# A minibinder against a RimJ/RimL family N-acetyltransferase

The target was a RimJ/RimL family protein N-acetyltransferase from Mucilaginibacter, and the binder was a 77-residue helical miniprotein. All structures and effects described here came from prediction, and real binding may differ.

Target sequence: MNIVEHPFEAVAFDAENWSIQPFRAGDLNRFEELAYEVLRILSDEKTLYFIPEKGLRSMAEATAWLQRAVLNFHTGRSFIHFIRQKKDGRLMGMVDILAPELVKEYYLLADYPYFIEFYLAGSAQGRLLMSEVLPQIIHELQQKGIKKIAAVVNRKNKASKRVLEKAGFSYGLRFDPVQDLYEMVEGMLVEGNRFSYQRSII

Starting design: MFFFFSKFKFFDSPEYKKKQKKELAKMIEDLKEEGETEINKKLIELLEEMIKSINDPEKYREYFKKYIKVLLKKEEE

This is the structural model for those sequences.
Amino acid sequence: MNIVEHPFEAVAFDAENWSIQPFRAGDLNRFEELAYEVLRILSDEKTLYFIPEKGLRSMAEATAWLQRAVLNFHTGRSFIHFIRQKKDGRLMGMVDILAPELVKEYYLLADYPYFIEFYLAGSAQGRLLMSEVLPQIIHELQQKGIKKIAAVVNRKNKASKRVLEKAGFSYGLRFDPVQDLYEMVEGMLVEGNRFSYQRSII
Amino acid sequence: MFFFFSKFKFFDSPEYKKKQKKELAKMIEDLKEEGETEINKKLIELLEEMIKSINDPEKYREYFKKYIKVLLKKEEE
């Protein structure tokens, strides 16, 4: 659902067991069902453990969330994707890709890369889903010409930090009192100069 | 894992709705700049109805769905 002149296209692919897709025309015919699937993920205590402020409390909130996500995609502000288990179509996670213009509305930073966020259903945690799909998502973004990608993670969330590091992200800086910023720069080797390069880029 | 960028996770705040209206108004401006074809006029009308119904979730959803349907038809052409 991109407008023709938008610089970013969806990241869509099939892995062995997972389908990664944006909001599609067919989803409009089942909009409330999709909103319910989103609510199930974003009301789950396991999902929300490090991100309680992302919780949704009702179908009304989930519907509003989904409407916003679709409009953001259409206007190029962020690009929500849905991760489904191929065997039964069950929604198991979501990845949102945030454009610099959205980030500029909320933060004063030294630079504005694309940011990624991901959410996993409680039943998907510990199954290495993001370890399997994140590298391909990063590859697709790089193929679209995106040179720097960032993510922000709760300092205590060791599992997410390991997922990011395996995908080639490095610690960048302390983002706020409880969160760290991680970043990936295209063409940067993961070898001996990582700390020096992090300091120069940020 | 989480990264966050907004206070609008709770859709009801006046600040959040003011921001939504501003974004919808910009979409209208962009359509006018693109040209007021018949399909663009329809998209503008639907966005205006979404702005008017920002405090009425059922009407907003109704107009939102109509907007997306028209947008998808435009993209097919």
């Amino acid at each position: 659902m991109n407008i023709v002149e938008h610089p970013f296209e969806a990241v869509a692919f099939d892995a062995e067991n997972w389908s990664i897709q944006p909001f599609r025309a067919g989803d409009l015919n089942r909009f409330e069902e999709l909103a319910y699937e989103v609510l199930r993920i974003l009301s789950d205590e396991k999902t929300l453990y490090f991100i309680p402020e992302k919780g949704l409390r009702s179908m009304a909130e989930a519907t509003a969330w989904l409407q916003r996500a679709v409009l953001n995609f259409h206007t190029g502000r962020s690009f929500i994707h849905f991760i489904r288990q191929k065997k039964d179509g069950r929604l198991m996670g979501m990845v949102d890709i945030l454009a610099p213009e959205l980030v500029k509305e909320y933060y004063l930073l030294a630079d504005y890369p694309y940011f990624i966020e991901f959410y996993l259903a409680g039943s998907a945690q510990g199954r290495l889903l993001m370890s399997e799909v994140l590298p391909q998502i990063i590859h697709e973004l790089q193929q679209k010409g995106i040179k720097k990608i960032a993510a922000v993670v709760n300092r205590k969330n060791k599992a997410s930090k390991r997922v990011l590091e395996k995908a080639g992200f490095s610690y960048g800086l302390r983002f706020d009192p409880v969160q760290d910023l991680y970043e990936m720069v295209e063409g940067m080797l993961v070898e001996g100069n990582r700390f020096s390069y992090q300091r120069s880029i940020i | 894992m989480f990264f966050f960028f907004s206070k609008f996770k709770f859709f009801d705040s006046p600040e959040y709705k003011k921001k939504q209206k501003k974004e919808l108004a910009k979409m209208i401006e962009d359509l006018k700049e693109e040209g007021e074809t018949e399909i663009n006029k329809k998209l503008i009308e639907l966005l205006e109805e979404m702005i008017k119904s920002i405090n009425d979730p059922e009407k907003y959803r109704e107009y939102f769905k109509k907007y997306i349907k028209v947008l998808l038809k435009k993209e097919e052409e």

The binder's phenylalanine-rich N-terminal loop lay against the target's sheet, where its F3 met target L98, F115, E117, V152 and F175. Helix 1 supplied charges, pairing binder K19 with target E105 and binder E23 with target R68 and R77. Helix 3 laid F64, Y67 and I68 on a largely hydrophobic helical face formed by target L28, F31, V70 and L71.

Each design was compared with the parent sequence, meaning the best one up to that point. Substitutions were made in the binder and carried forward only where stated.

## The helices and the N-terminal loop

The first design combined M to E at position 50 with E to P at position 75, and ranked far worse. No reliable pose emerged. Binder M50 had packed against target L71, a poor partner for a carboxylate, and proline could have disturbed the end of helix 3. Either might have been responsible.

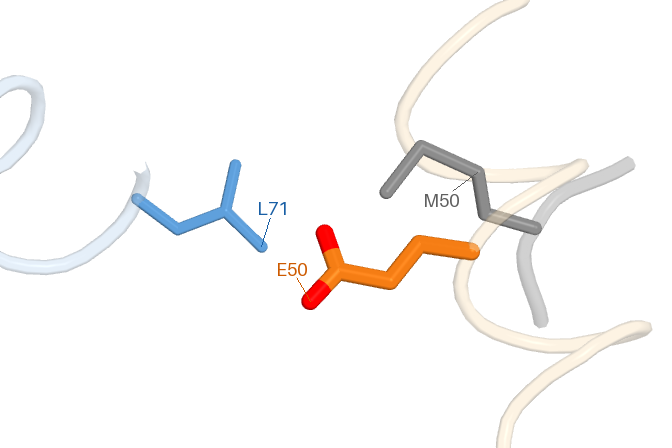
M to E at position 50 near target L71, laid onto the earlier pose, with the old side chain gray, the new one orange and target residues blue. In every panel, a dashed line is a polar contact in that particular model; some don't hold up in repeat predictions, and the text doesn't count them.

Changing F to W at position 3, F to L at position 5 and Q to W at position 20 was predicted to destabilize the complex severely. The binder adopted a different pose, with W3 off the sheet and L5 lacking a steady partner. Its W20 occupied target L28, F31, V70 and L71, suggesting that a new large aromatic had competed with helix 3 for that surface.

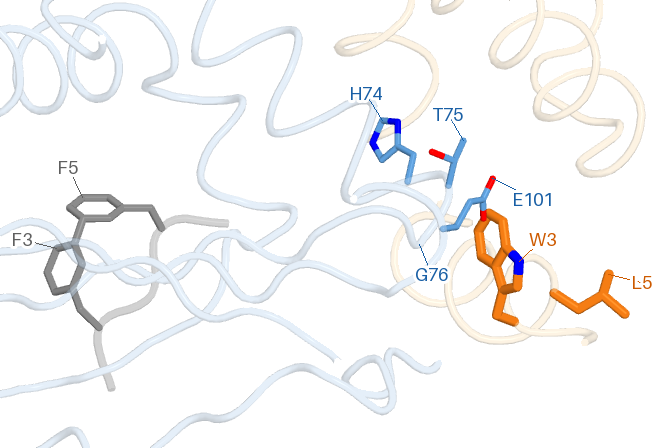
F to W at position 3 and F to L at position 5, with the old binder laid onto the new pose near target H74, T75 and E101.

E to K at position 23, with L to I at position 71, was expected to reduce affinity. Binder I71 still packed on target H74, but K23 gave up the salt bridges to target R68 and R77 and put a positive charge beside R77. The charge reversal was the likelier cause.

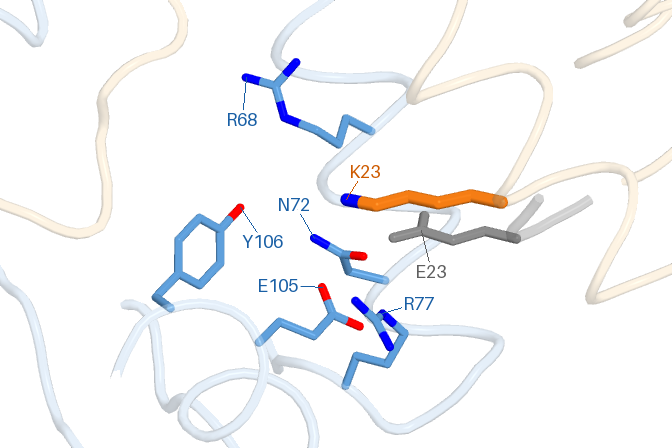
E to K at position 23, with target R68, R77 and E105.

The design with L to A at position 24 and F to W at position 64 ranked much worse. The pose shifted, and binder W64 lay against target Y107 and F175, away from the helical face that F64 had covered. The indole may have been too large for that site, although the loss of L24 could also have loosened the binder's own packing.

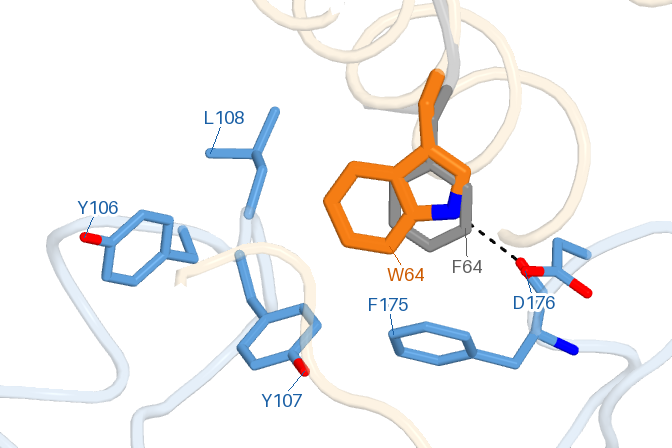
F to W at position 64, with the old binder laid onto the new pose near target Y107 and F175.

F to V at position 2, K to G at position 19 and Y to F at position 67 were together expected to reduce affinity sharply. Binder V2 only grazed the target, G19 lost the salt bridge to target E105 and the hydrogen bond to Y106, and F67 lacked the hydroxyl that had bonded to target H74. Glycine may also have weakened helix 1.

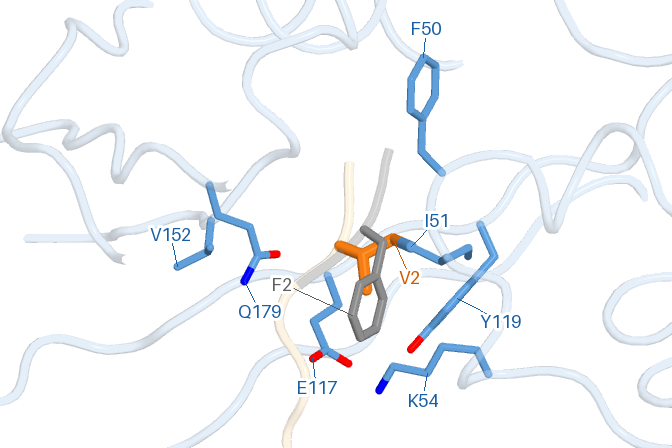
F to V at position 2, with target I51, K54 and V152.

With F to L at position 3 and Y to F at position 16, the ranking was essentially unchanged. Binder L3 kept only target E117 from the phenylalanine's broad set of partners, and position 16 had hardly been in contact. The ring at position 3 apparently mattered less than its contacts implied.

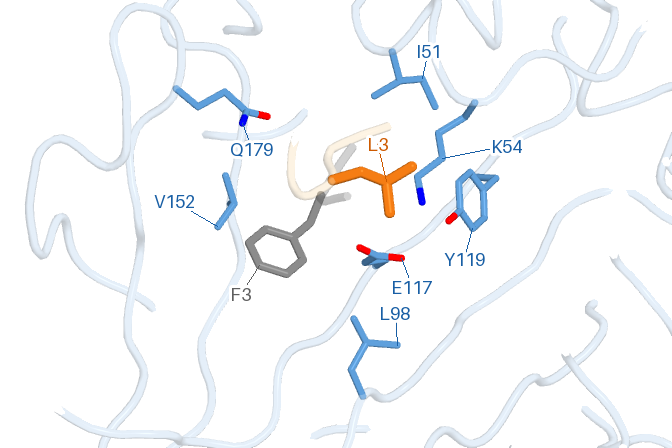
F to L at position 3, with target L98, E117 and V152.

## The hydrophobic face and the sheet

Another design joined F to L at position 3 with I to K at position 68 and E to L at position 75, and was predicted to destabilize the complex greatly. It could not be placed with confidence. Since L3 had just been tolerated and position 75 was peripheral, suspicion fell on binder K68, which introduced a charge where isoleucine had met target L28 and V70.

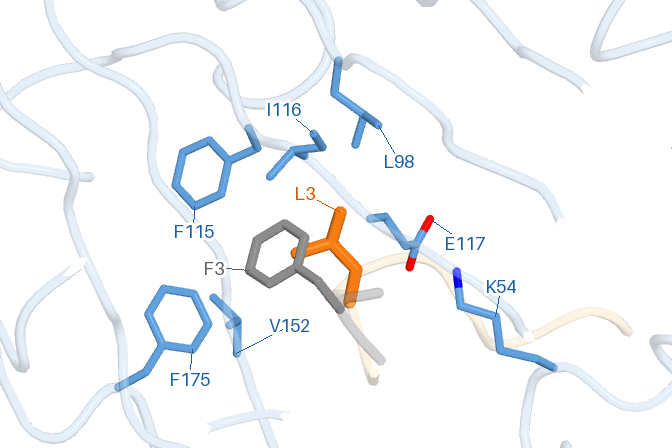
F to L at position 3, with target L98, F115 and F175.

F to Y at position 2, F to T at position 11 and M to F at position 27 ranked far worse. Binder Y2 traded its packing for a backbone hydrogen bond to target Q179, T11 lost target A64, and F27 stayed on target T75. The loop rearranged, so the loss could not be assigned to one residue.

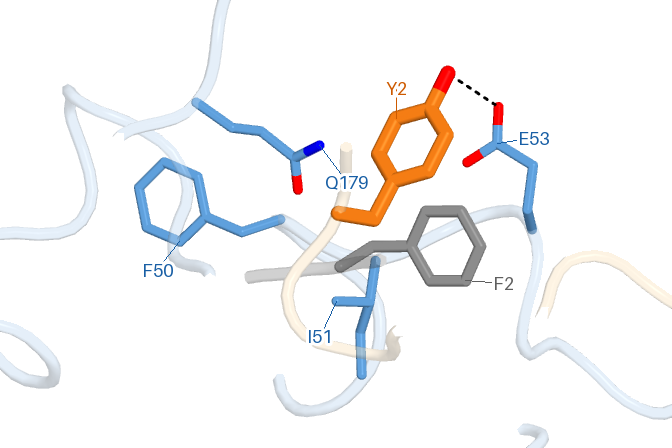
F to Y at position 2, with the old binder laid onto the new pose near target I51, E53 and Q179.

Substituting F to M at position 11 and F to I at position 64 was expected to reduce affinity steeply, and the pose became uncertain. Both new residues were hydrophobic, so shape probably mattered. A branched isoleucine might not span target F31, Q67, V70 and L71 as the flat ring had, though the binder also lost its ring against target A64.

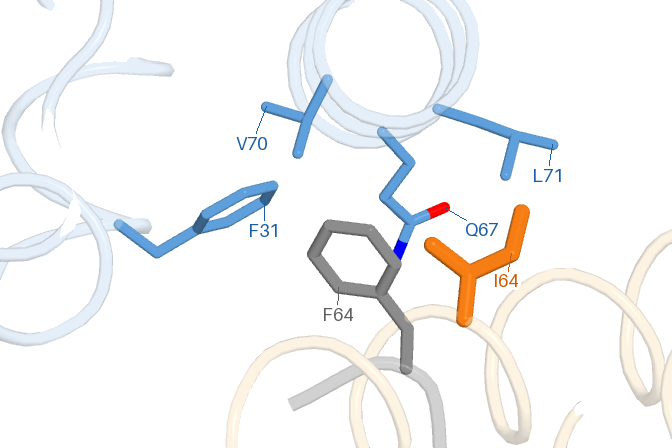
F to I at position 64, with target F31, Q67, V70 and L71.

F to R at position 2 and F to Y at position 4 left predicted affinity about where it was. Binder R2 no longer packed on target I51, E53 and K54, while Y4 found target L102 and Y106. This end of the loop seemed able to exchange partners at little cost.

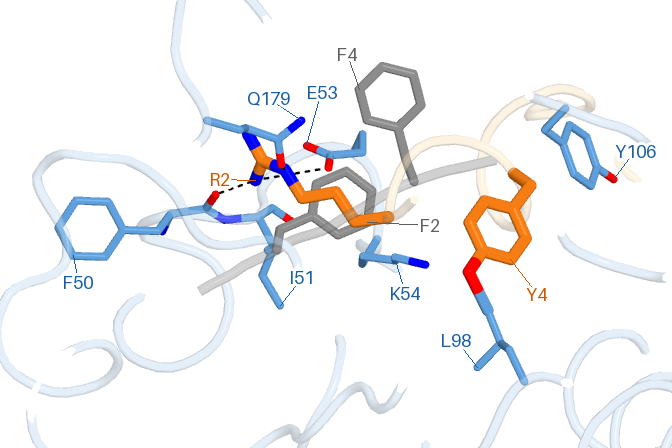
F to R at position 2 and F to Y at position 4, with the old binder laid onto the new pose near target E53, K54 and Y106.

Nor did M to G at position 1 with F to S at position 3 appreciably alter the ranking. In a shifted pose, binder S3 hydrogen-bonded to target K54 and E117, and binder F2 moved onto target I116, E117 and A151. A neighboring phenylalanine had perhaps made up for the missing one.

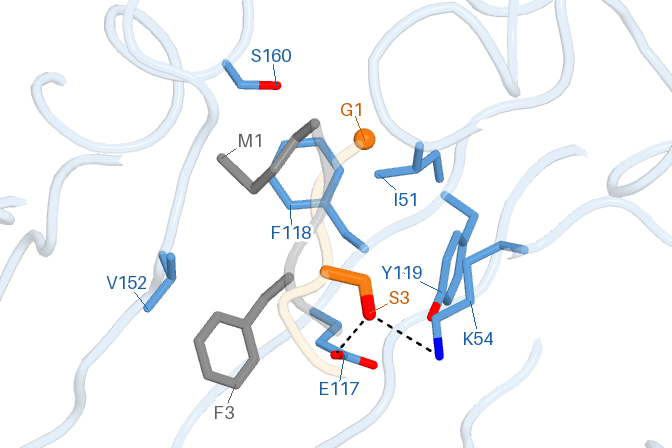
F to S at position 3 and M to G at position 1, with target K54, E117, F118 and S160.

F to E at position 2, F to V at position 11 and I to N at position 68 were predicted to destabilize the complex markedly, leaving no credible pose. Hydrophobic surface was removed from both the loop and helix 3. Position 2 had accepted arginine, which made positions 11 and 68 the stronger suspects without clearing the glutamate.

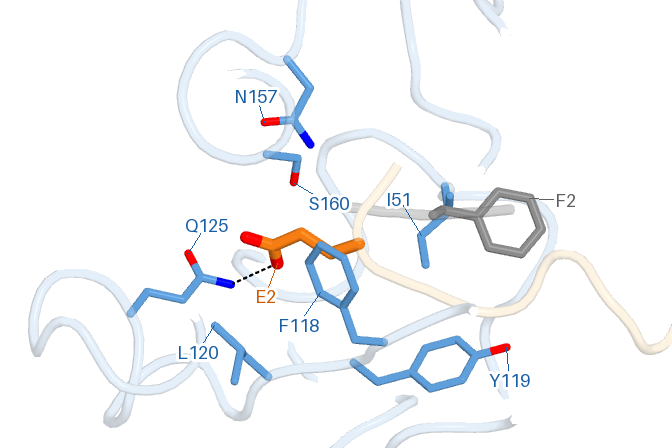
F to E at position 2, with target I51, F118 and Y119.

## Helix 3 and its neighbors

Pairing F to Y at position 10 with L to Y at position 72 was expected to enhance affinity. Binder Y72 kept the leucine's contact with target A25 and added packing and a hydrogen bond to target H74, a natural fit for a ring bearing a hydroxyl. Binder Y10 had no stable contact, so Y72 was the more plausible source of the gain. Both substitutions entered the parent sequence.

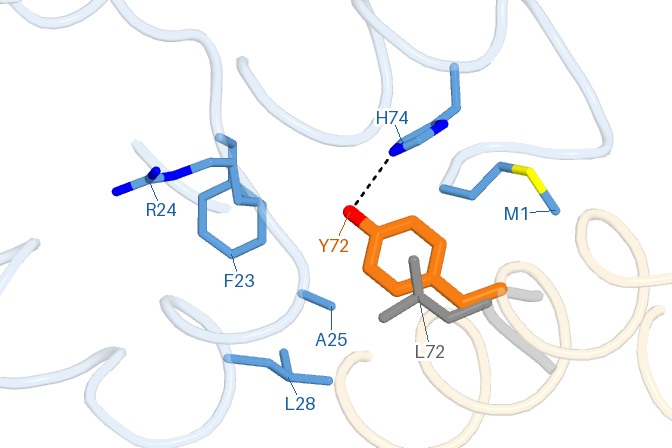
L to Y at position 72, with target A25, L28 and H74.

Q to H at position 20, M to L at position 27 and I to L at position 68 ranked worse than this new parent. The leucines kept their predecessors' partners, but binder M50, F64 and Y67 all lost their packing on target L71. Small changes in shape may have altered how the helices sat.

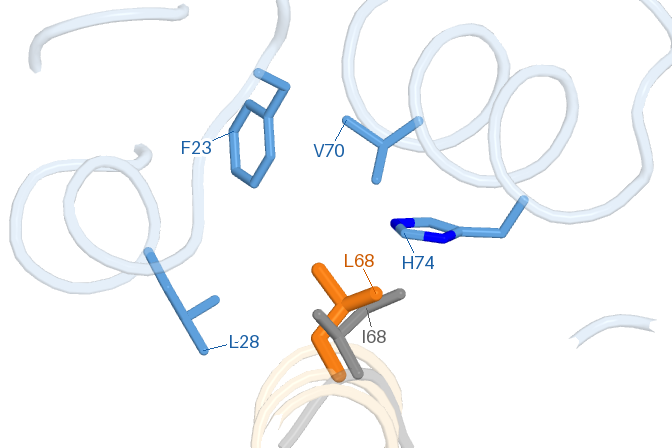
I to L at position 68, with target L28, V70 and H74.

Q to H at position 20, this time with R to L at position 61, had little effect on predicted stability. Binder L61 replaced the salt bridge to target E32 with packing on F31, E32, T63 and Q67, apparently an even trade. The tolerance of H20 here pointed to the leucines as the previous design's problem.

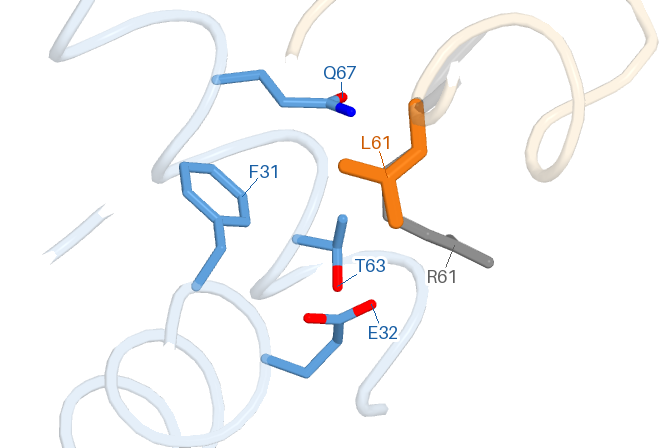
R to L at position 61, with target F31, E32, T63 and Q67.

Y to I at position 60, L to Y at position 71 and E to Y at position 77 were expected to reduce affinity substantially. Binder I60 scarcely reached target Q67, and Y77 found no lasting partner. Binder Y71 still packed on target H74, but the adjacent Y72 lost its hydrogen bond there, possibly through crowding.

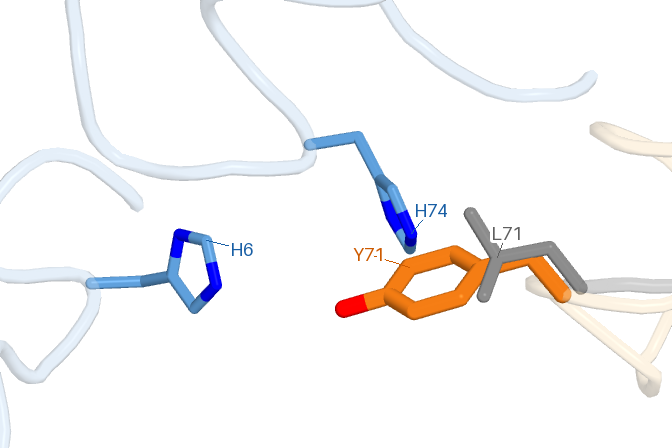
L to Y at position 71, with target H6 and H74.

## The loop beside target R57

The combination of F to D at position 8, K to G at position 9 and E to L at position 75 was predicted to stabilize the complex. Binder F8 had only brushed target R68, whereas D8 formed a salt bridge with target R57, despite the nearby E61. The pose shifted and binder S6 made a backbone hydrogen bond with target E53, perhaps helped by the flexibility of G9. Binder L75 made only marginal contact. All three were kept, with their separate contributions unresolved.

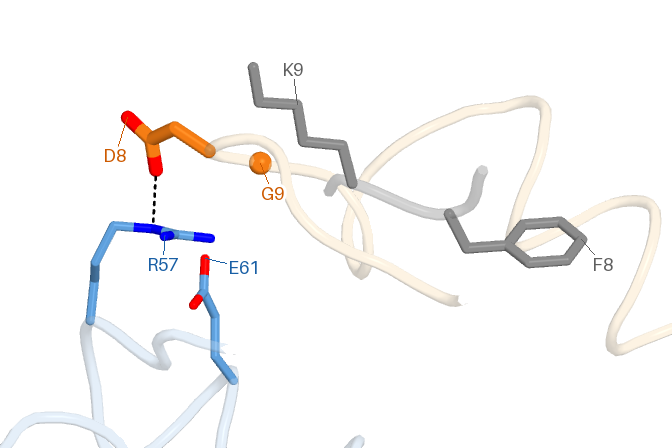
F to D at position 8 and K to G at position 9, with the old binder laid onto the new pose near target R57 and E61.

## What the target favors

That last design was the best overall. It ranked better than the start, had a confidently predicted interface, and carried D8, G9, Y10, Y72 and L75.

Final design: MFFFFSKDGYFDSPEYKKKQKKELAKMIEDLKEEGETEINKKLIELLEEMIKSINDPEKYREYFKKYIKVLYKKLEE

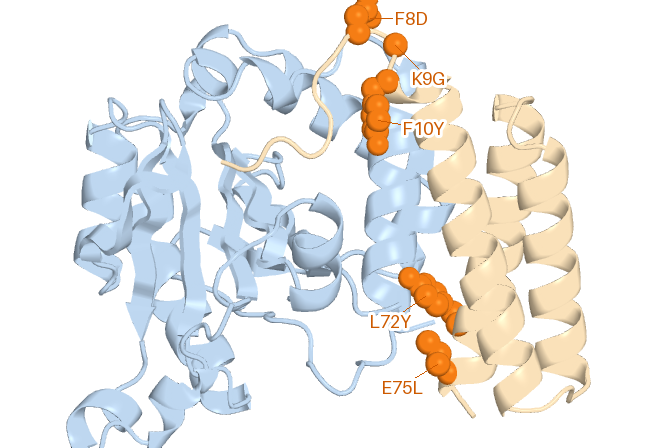
The final complex, with the target pale blue, the binder pale orange and side chains that differ from the start as orange spheres.

The predictions favored a close hydrophobic fit to target L28, F31, V70 and L71, supplied by binder F64 and I68 with Y67 alongside. Binder F11, against target A64 and W65, also seemed worth keeping. Every design that changed position 11, 64 or 68 ranked worse, although other substitutions always came with them.

Around that patch, the better designs offered a hydrogen-bonding aromatic at position 72 for target H74, acids at positions 8 and 23 for target R57 and R77, and a lysine at position 19 for target E105. Position 61 accepted arginine or leucine, and the first four residues tolerated several changes despite their extensive contacts.

The predictions argued against charged or polar groups on the hydrophobic face, a positive charge at position 23, and added aromatics that might crowd target H74 or compete with helix 3 for its site.